The target was a SnoaL-like domain-containing protein.

Target sequence: MINNVVETWHGIISGANPEALNDLLAEDATFYSPVVFTPQQGKQITAMYLLAAFATLAGPDNNFHYTKEVLDGNTAVLEFEATVDGKYINGVDIITCDDAGKIVEFKVMVRPLQAINLLHEKMRAALAQAQG

Starting minibinder sequence: GEEEEAERAYRELIENDDEATETLQAAYAALRILKARADNGDKEKFAKIYRFALEQFRPLIAQAQEELERRRRRRRRR

Every structure and binding outcome described here was predicted by computation, and none was measured.

The first step made the replacement p.Arg32Gln in the binder's second helix, which seemed to hurt predicted binding. Arg32 had rested against target Ala126, but the variant could not be placed reliably on the target, leaving the cause unclear. The starting design remained the baseline, the best design so far.

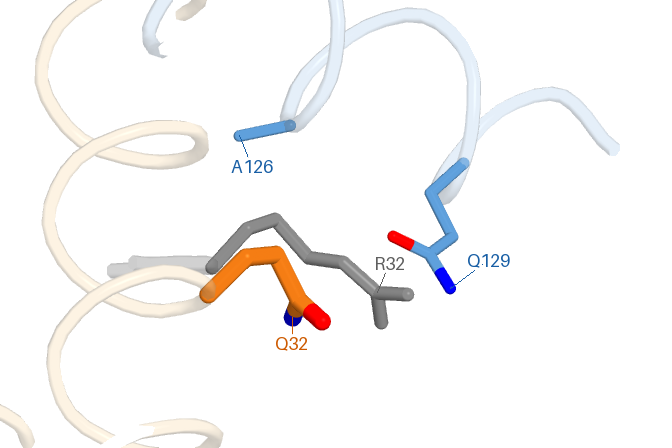
The p.Arg32Gln site, with the old side chain in gray, the new one in orange, and target Ala126 and Gln129 in blue. Each close-up shows one of several predicted models, with close polar atoms joined by dashes; some don't hold up in repeat predictions, and the text doesn't count them.

Next came p.Ala29Ile in helix 2, and variant and baseline were predicted to bind about equally. Isoleucine kept alanine's contact with target Leu127 and reached target Met123, as did binder Ile33. The added nonpolar contact brought no clear benefit, so Ala29 stayed.

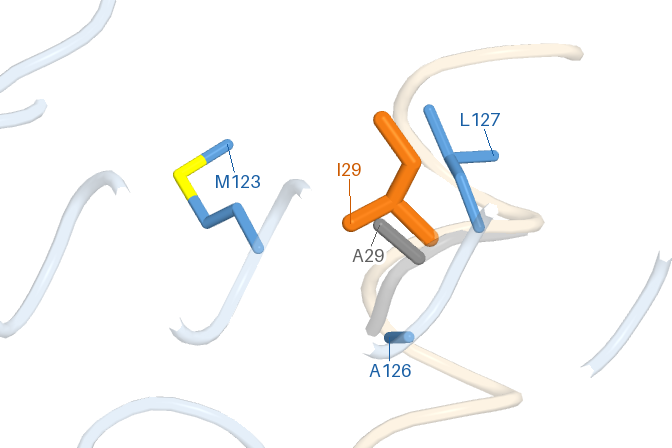
The p.Ala29Ile site with target Met123, Ala126 and Leu127.

Judged against the baseline, p.Ala27Val in helix 2 diminished predicted binding and was dropped. Ala27 had lain against target Met48, whereas the variant had no dependable bound arrangement. The site may have lacked room for a branched side chain.

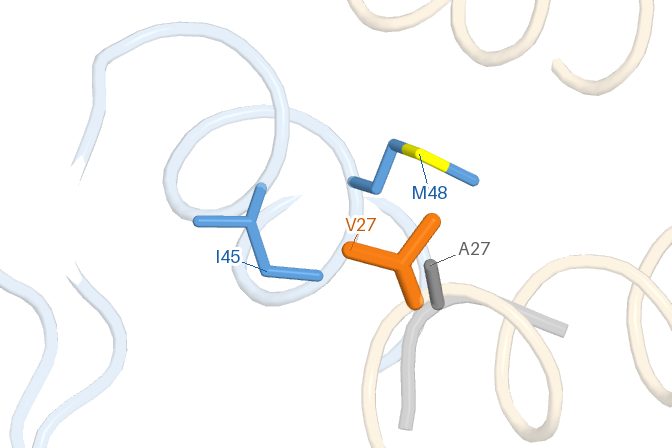
The p.Ala27Val variant laid onto the earlier pose, with target Ile45 and Met48.

The modelled interaction of the p.Glu22Asp variant roughly kept the baseline's strength. In helix 2, Glu22 had hydrogen-bonded to target Thr38; the shorter aspartate touched target Val36 and made a backbone hydrogen bond to target Tyr49. The binder shifted, gaining contacts through its residues 23 to 25 and losing others through 29 to 31, perhaps an even trade. Glu22 was retained.

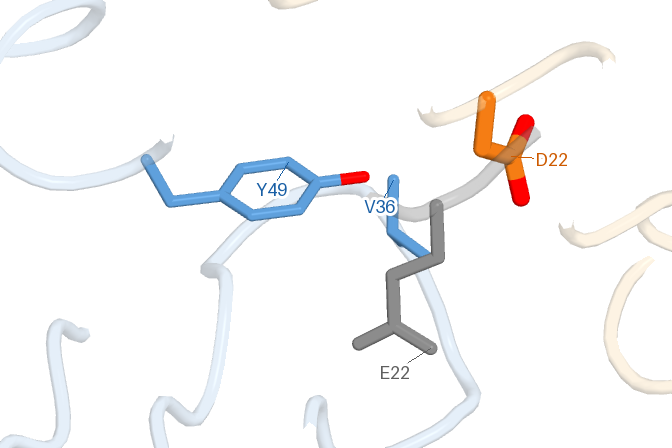
The p.Glu22Asp site, with the old binder laid onto the new pose beside target Val36 and Tyr49.

After p.Arg11Lys/p.Ala30Met, the binder was predicted to bind tighter, and it became the baseline. In helix 1, Lys11 lost arginine's hydrogen bond to the backbone of target Ala130. In helix 2, Ala30 had touched only target Met48, while the long, flexible methionine also reached Tyr49, Ala52 and Met123. Filling this hydrophobic patch plausibly drove the gain, although neither replacement was tested alone.

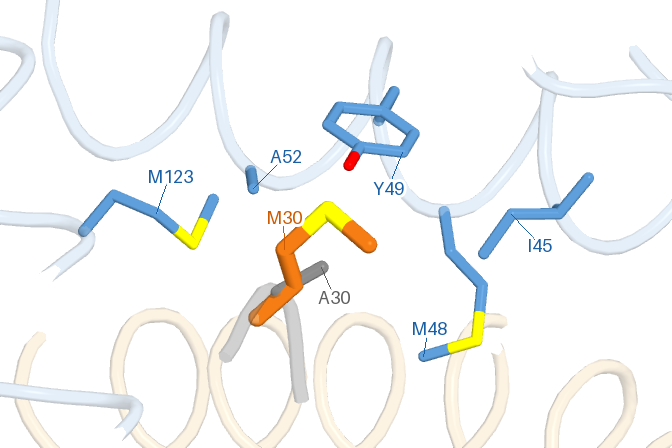
The p.Ala30Met site with target Ile45, Met48, Tyr49, Ala52 and Met123.

The replacement p.Thr23Leu in helix 2 appeared to harm predicted binding severely and was discarded. Thr23 had sat against target Ile45, but no convincing complex emerged with leucine. Its bulk or the missing hydroxyl may have been responsible.

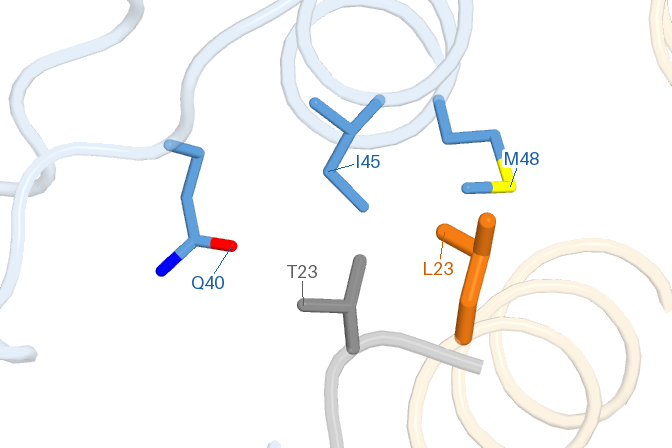
The p.Thr23Leu site with target Gln40, Ile45 and Met48.

With p.Lys48Arg in helix 3, the variant was expected to bind tighter than the baseline. Lysine had simply leaned on target Pro18. Arginine kept that contact, hydrogen-bonded to target Asn17 and formed a salt bridge with target Glu19, probably because its broad, charged guanidinium group could serve several partners. Binder Arg32 also gained a hydrogen bond to target Gln129. The replacement was carried forward.

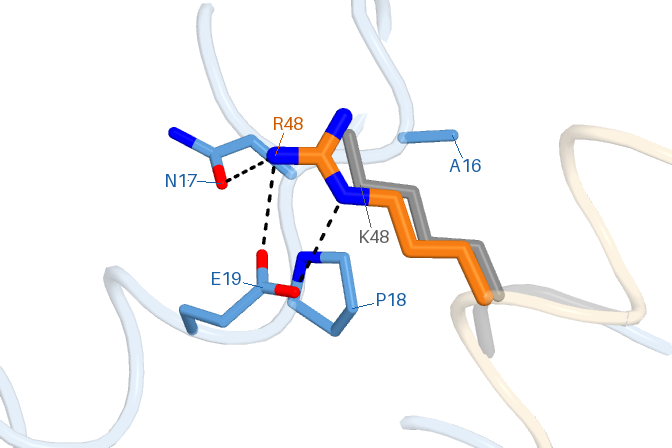
The p.Lys48Arg site with target Ala16, Asn17, Pro18 and Glu19.

Relative to this baseline, p.Ala27Met greatly diminished computed binding and was rejected. Alanine's contact with target Met48 again gave way to an uncertain placement. Together with the valine result, this suggested that space at binder position 27 was tight.

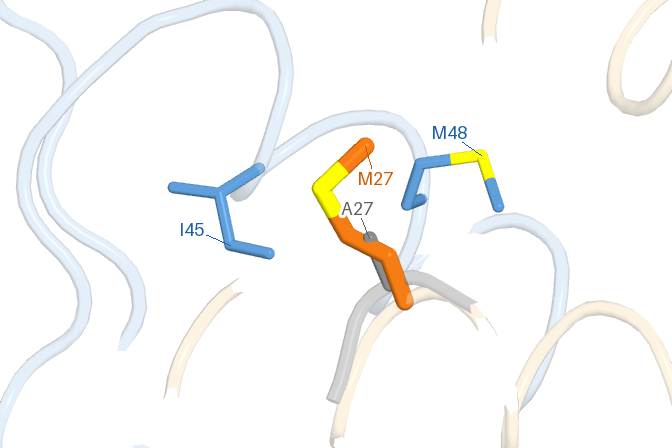
The p.Ala27Met site with target Ile45 and Met48.

The predicted interaction of the p.Ala27Gly/p.Tyr28Phe/p.Leu34Val variant gained strength, and all three helix 2 replacements entered the baseline. Gly27 only grazed target Ile45 and Met48, Phe28 preserved the contact with target Ala130, and Val34 still met target Leu51 and Ala52. Elsewhere, binder Ile33 reached target Ala52 and binder Lys45 hydrogen-bonded to the backbone of target Ala58, while contacts with target Phe54 and Gln131 were lost. Smaller side chains may have let the helix settle differently, but no single replacement could be credited.

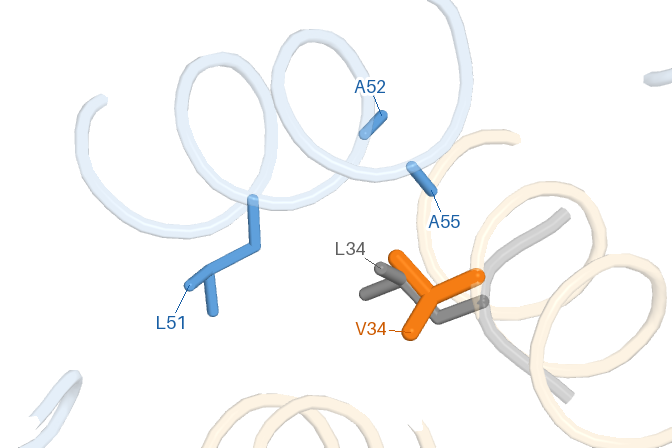
The p.Leu34Val site with target Leu51, Ala52 and Ala55.

After p.Phe28Arg/p.Phe46Thr/p.Ala53Leu, the binder was predicted to bind far more loosely, and the baseline stood. Phe28 had covered target Ala130; in helix 3, Phe46 had met target Ala55 and Gly59, and Ala53 had brushed target Met48 and Leu51. The variant had no trustworthy pose. Lost aromatic packing or crowding by leucine could each have contributed.

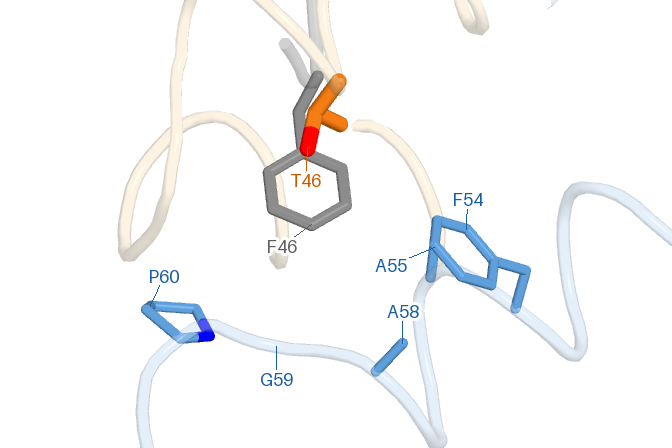
The p.Phe46Thr site with target Phe54, Ala55, Ala58, Gly59 and Pro60.

The next step, p.Gln25Tyr in helix 2, seemed to hurt modelled binding and was not kept. Glutamine had scarcely reached target Leu127, whereas tyrosine packed against and hydrogen-bonded to both target Leu127 and Gln131. Binder Lys45 lost its bond to target Ala58, but the otherwise richer contacts did not explain the decline.

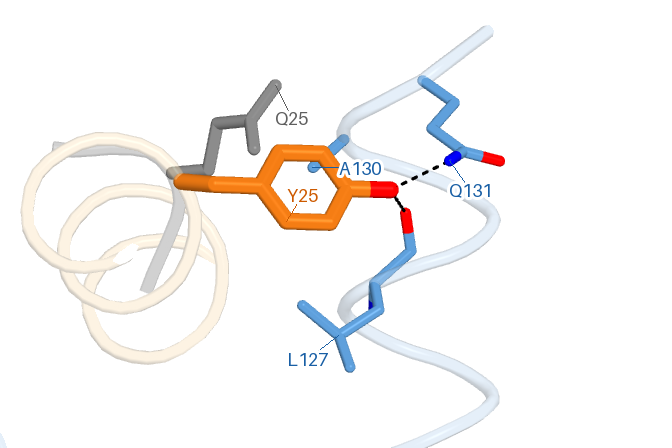
The p.Gln25Tyr site with target Leu127, Ala130 and Gln131.

Set beside the baseline, the p.Arg48Tyr variant was predicted to bind more weakly. Tyrosine touched target Pro18 and hydrogen-bonded to Glu19, but gave up the salt bridge and the hydrogen bonds to target Ala16 and Asn17. A neutral ring apparently could not replace that charged network, so Arg48 stayed.

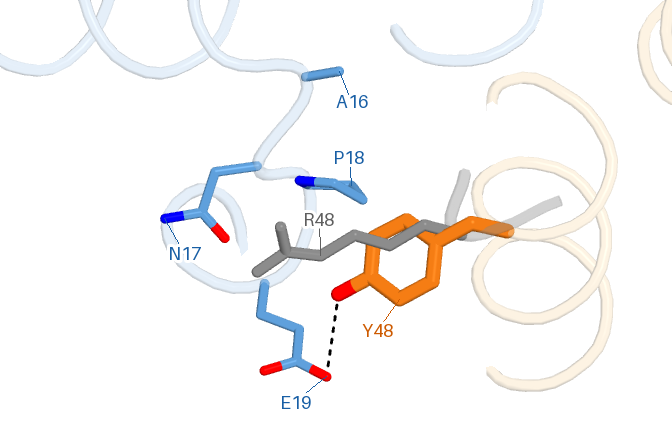
The p.Arg48Tyr site with target Ala16, Asn17, Pro18 and Glu19.

Judged against the baseline, p.Tyr10Leu/p.Met30Leu conferred much poorer predicted binding and was discarded. In helix 1, Leu10 lost tyrosine's faint contact with target Ala130. Leu30 met the same target residues as methionine, and binder Arg48 lost its hydrogen bond to target Asn17. These modest differences did not explain so large a fall or show which replacement caused it.

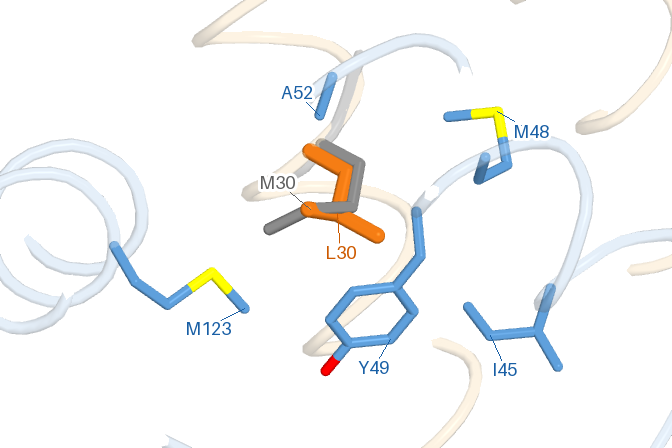
The p.Met30Leu site with target Ile45, Met48, Tyr49, Ala52 and Met123.

The computed interaction of the p.Ala29Leu/p.Arg48Glu variant lost much of the baseline's strength, and neither replacement was kept. No reliable complex was obtained. Glutamate may have repelled target Glu19, arginine's former partner, while leucine may have crowded target Ala126 and Leu127, where alanine had fitted. The earlier tolerance of isoleucine at binder position 29 made charge reversal the likelier, though unproven, cause.

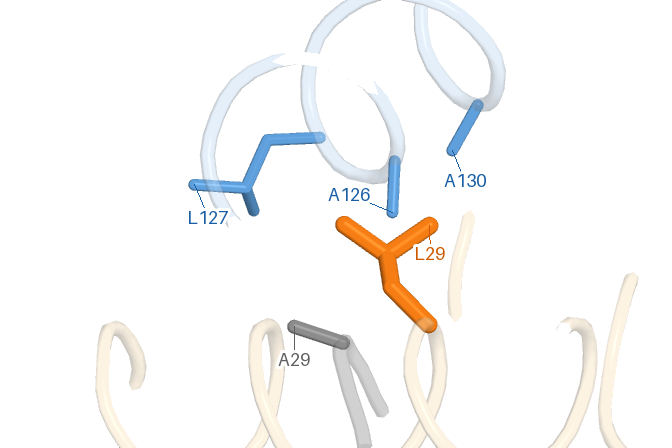
The p.Ala29Leu site with target Ala126, Leu127 and Ala130.

After p.Pro59Ile in helix 3, the binder was expected to bind tighter, and it became the baseline. Both side chains lay against target Gln44, while binder Ile49 regained contact with target Phe54. Because proline lacks the backbone hydrogen used in helical bonding, its removal may have steadied the helix.

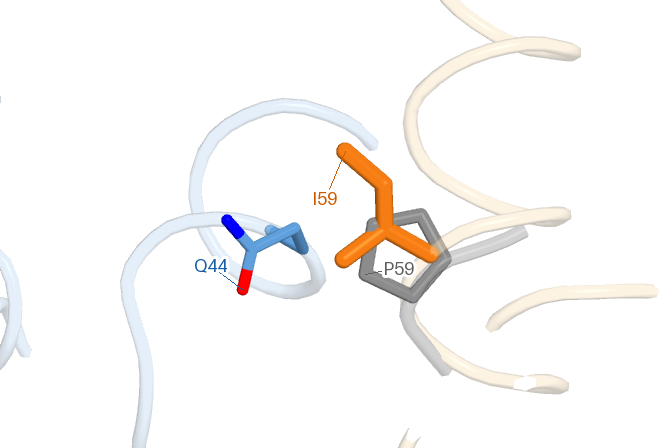
The p.Pro59Ile site with target Gln44.

Tried again on this baseline, p.Arg32Gln seemed not to matter for predicted binding. Arginine had packed against and hydrogen-bonded to target Gln129, whereas glutamine made no lasting contact. Arg32 stayed, but the contrast with the first step suggested that its importance depended on the rest of the interface.

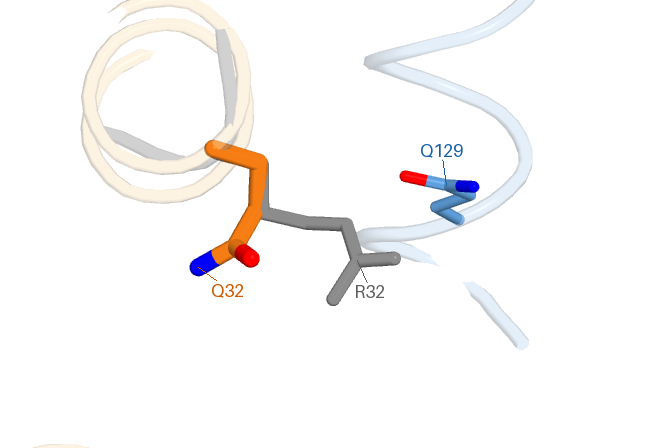
The p.Arg32Gln site with target Gln129.

With p.Gln63Lys in helix 3, variant and baseline were predicted to bind about the same. Both side chains hydrogen-bonded to target Gln44, and a positive charge apparently added little beside this neutral partner. Gln63 was retained.

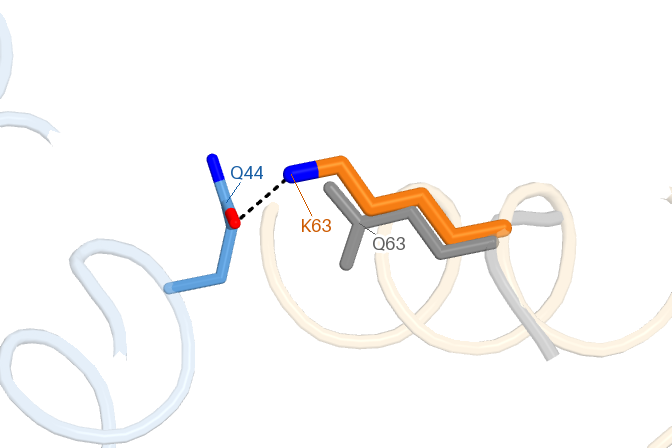
The p.Gln63Lys site with target Gln44.

Compared with the baseline, p.Leu60Phe in helix 3 reduced predicted binding and was dropped. Leucine had spanned target Gln44 and Ile45, but phenylalanine kept only Ile45. Binder Thr23 also parted from target Ile45, and binder Arg32 from target Gln129, suggesting that the rigid ring disturbed the wider fit.

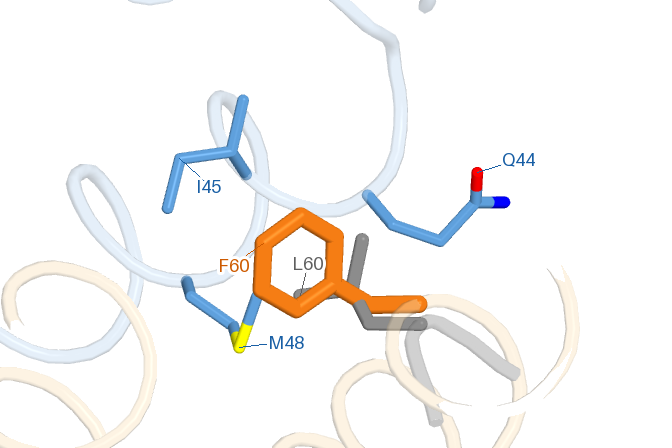
The p.Leu60Phe site with target Gln44, Ile45 and Met48.

The best design overall carried p.Arg11Lys/p.Ala27Gly/p.Tyr28Phe/p.Ala30Met/p.Leu34Val/p.Lys48Arg/p.Pro59Ile. It had a confidently modelled interface and was predicted to bind far better than the starting design.

Final sequence: GEEEEAERAYKELIENDDEATETLQAGFAMLRIVKARADNGDKEKFARIYRFALEQFRILIAQAQEELERRRRRRRRR

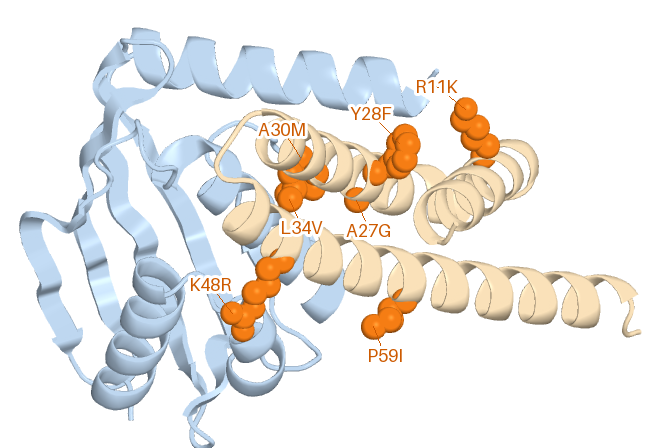
The whole final complex, with the target pale blue, the binder pale orange, and side chains that differ from the start as orange spheres.

The predictions favored a largely hydrophobic face on binder helices 2 and 3. In the best design, Met30 lay among target Met48, Tyr49, Ala52 and Met123, with binder Ile33 and Val34 alongside. Binder Phe28 covered target Ala130, while binder Phe46, Ile49, Phe52 and Phe57 spread over target Pro18, Met48, Leu51, Phe54 and Ala55. Arginine was preferred at binder position 48, where it paired with target Asn17 and Glu19. The models also favored a very small residue at binder position 27, threonine over leucine at 23, isoleucine over proline at 59, and leucine over phenylalanine at 60. Binder positions 22, 29 and 63 each tolerated a single replacement without benefit. The predictions argued against adding bulk beside target Ile45 and Met48, placing tyrosine at binder position 25, or removing the positive charge facing target Glu19.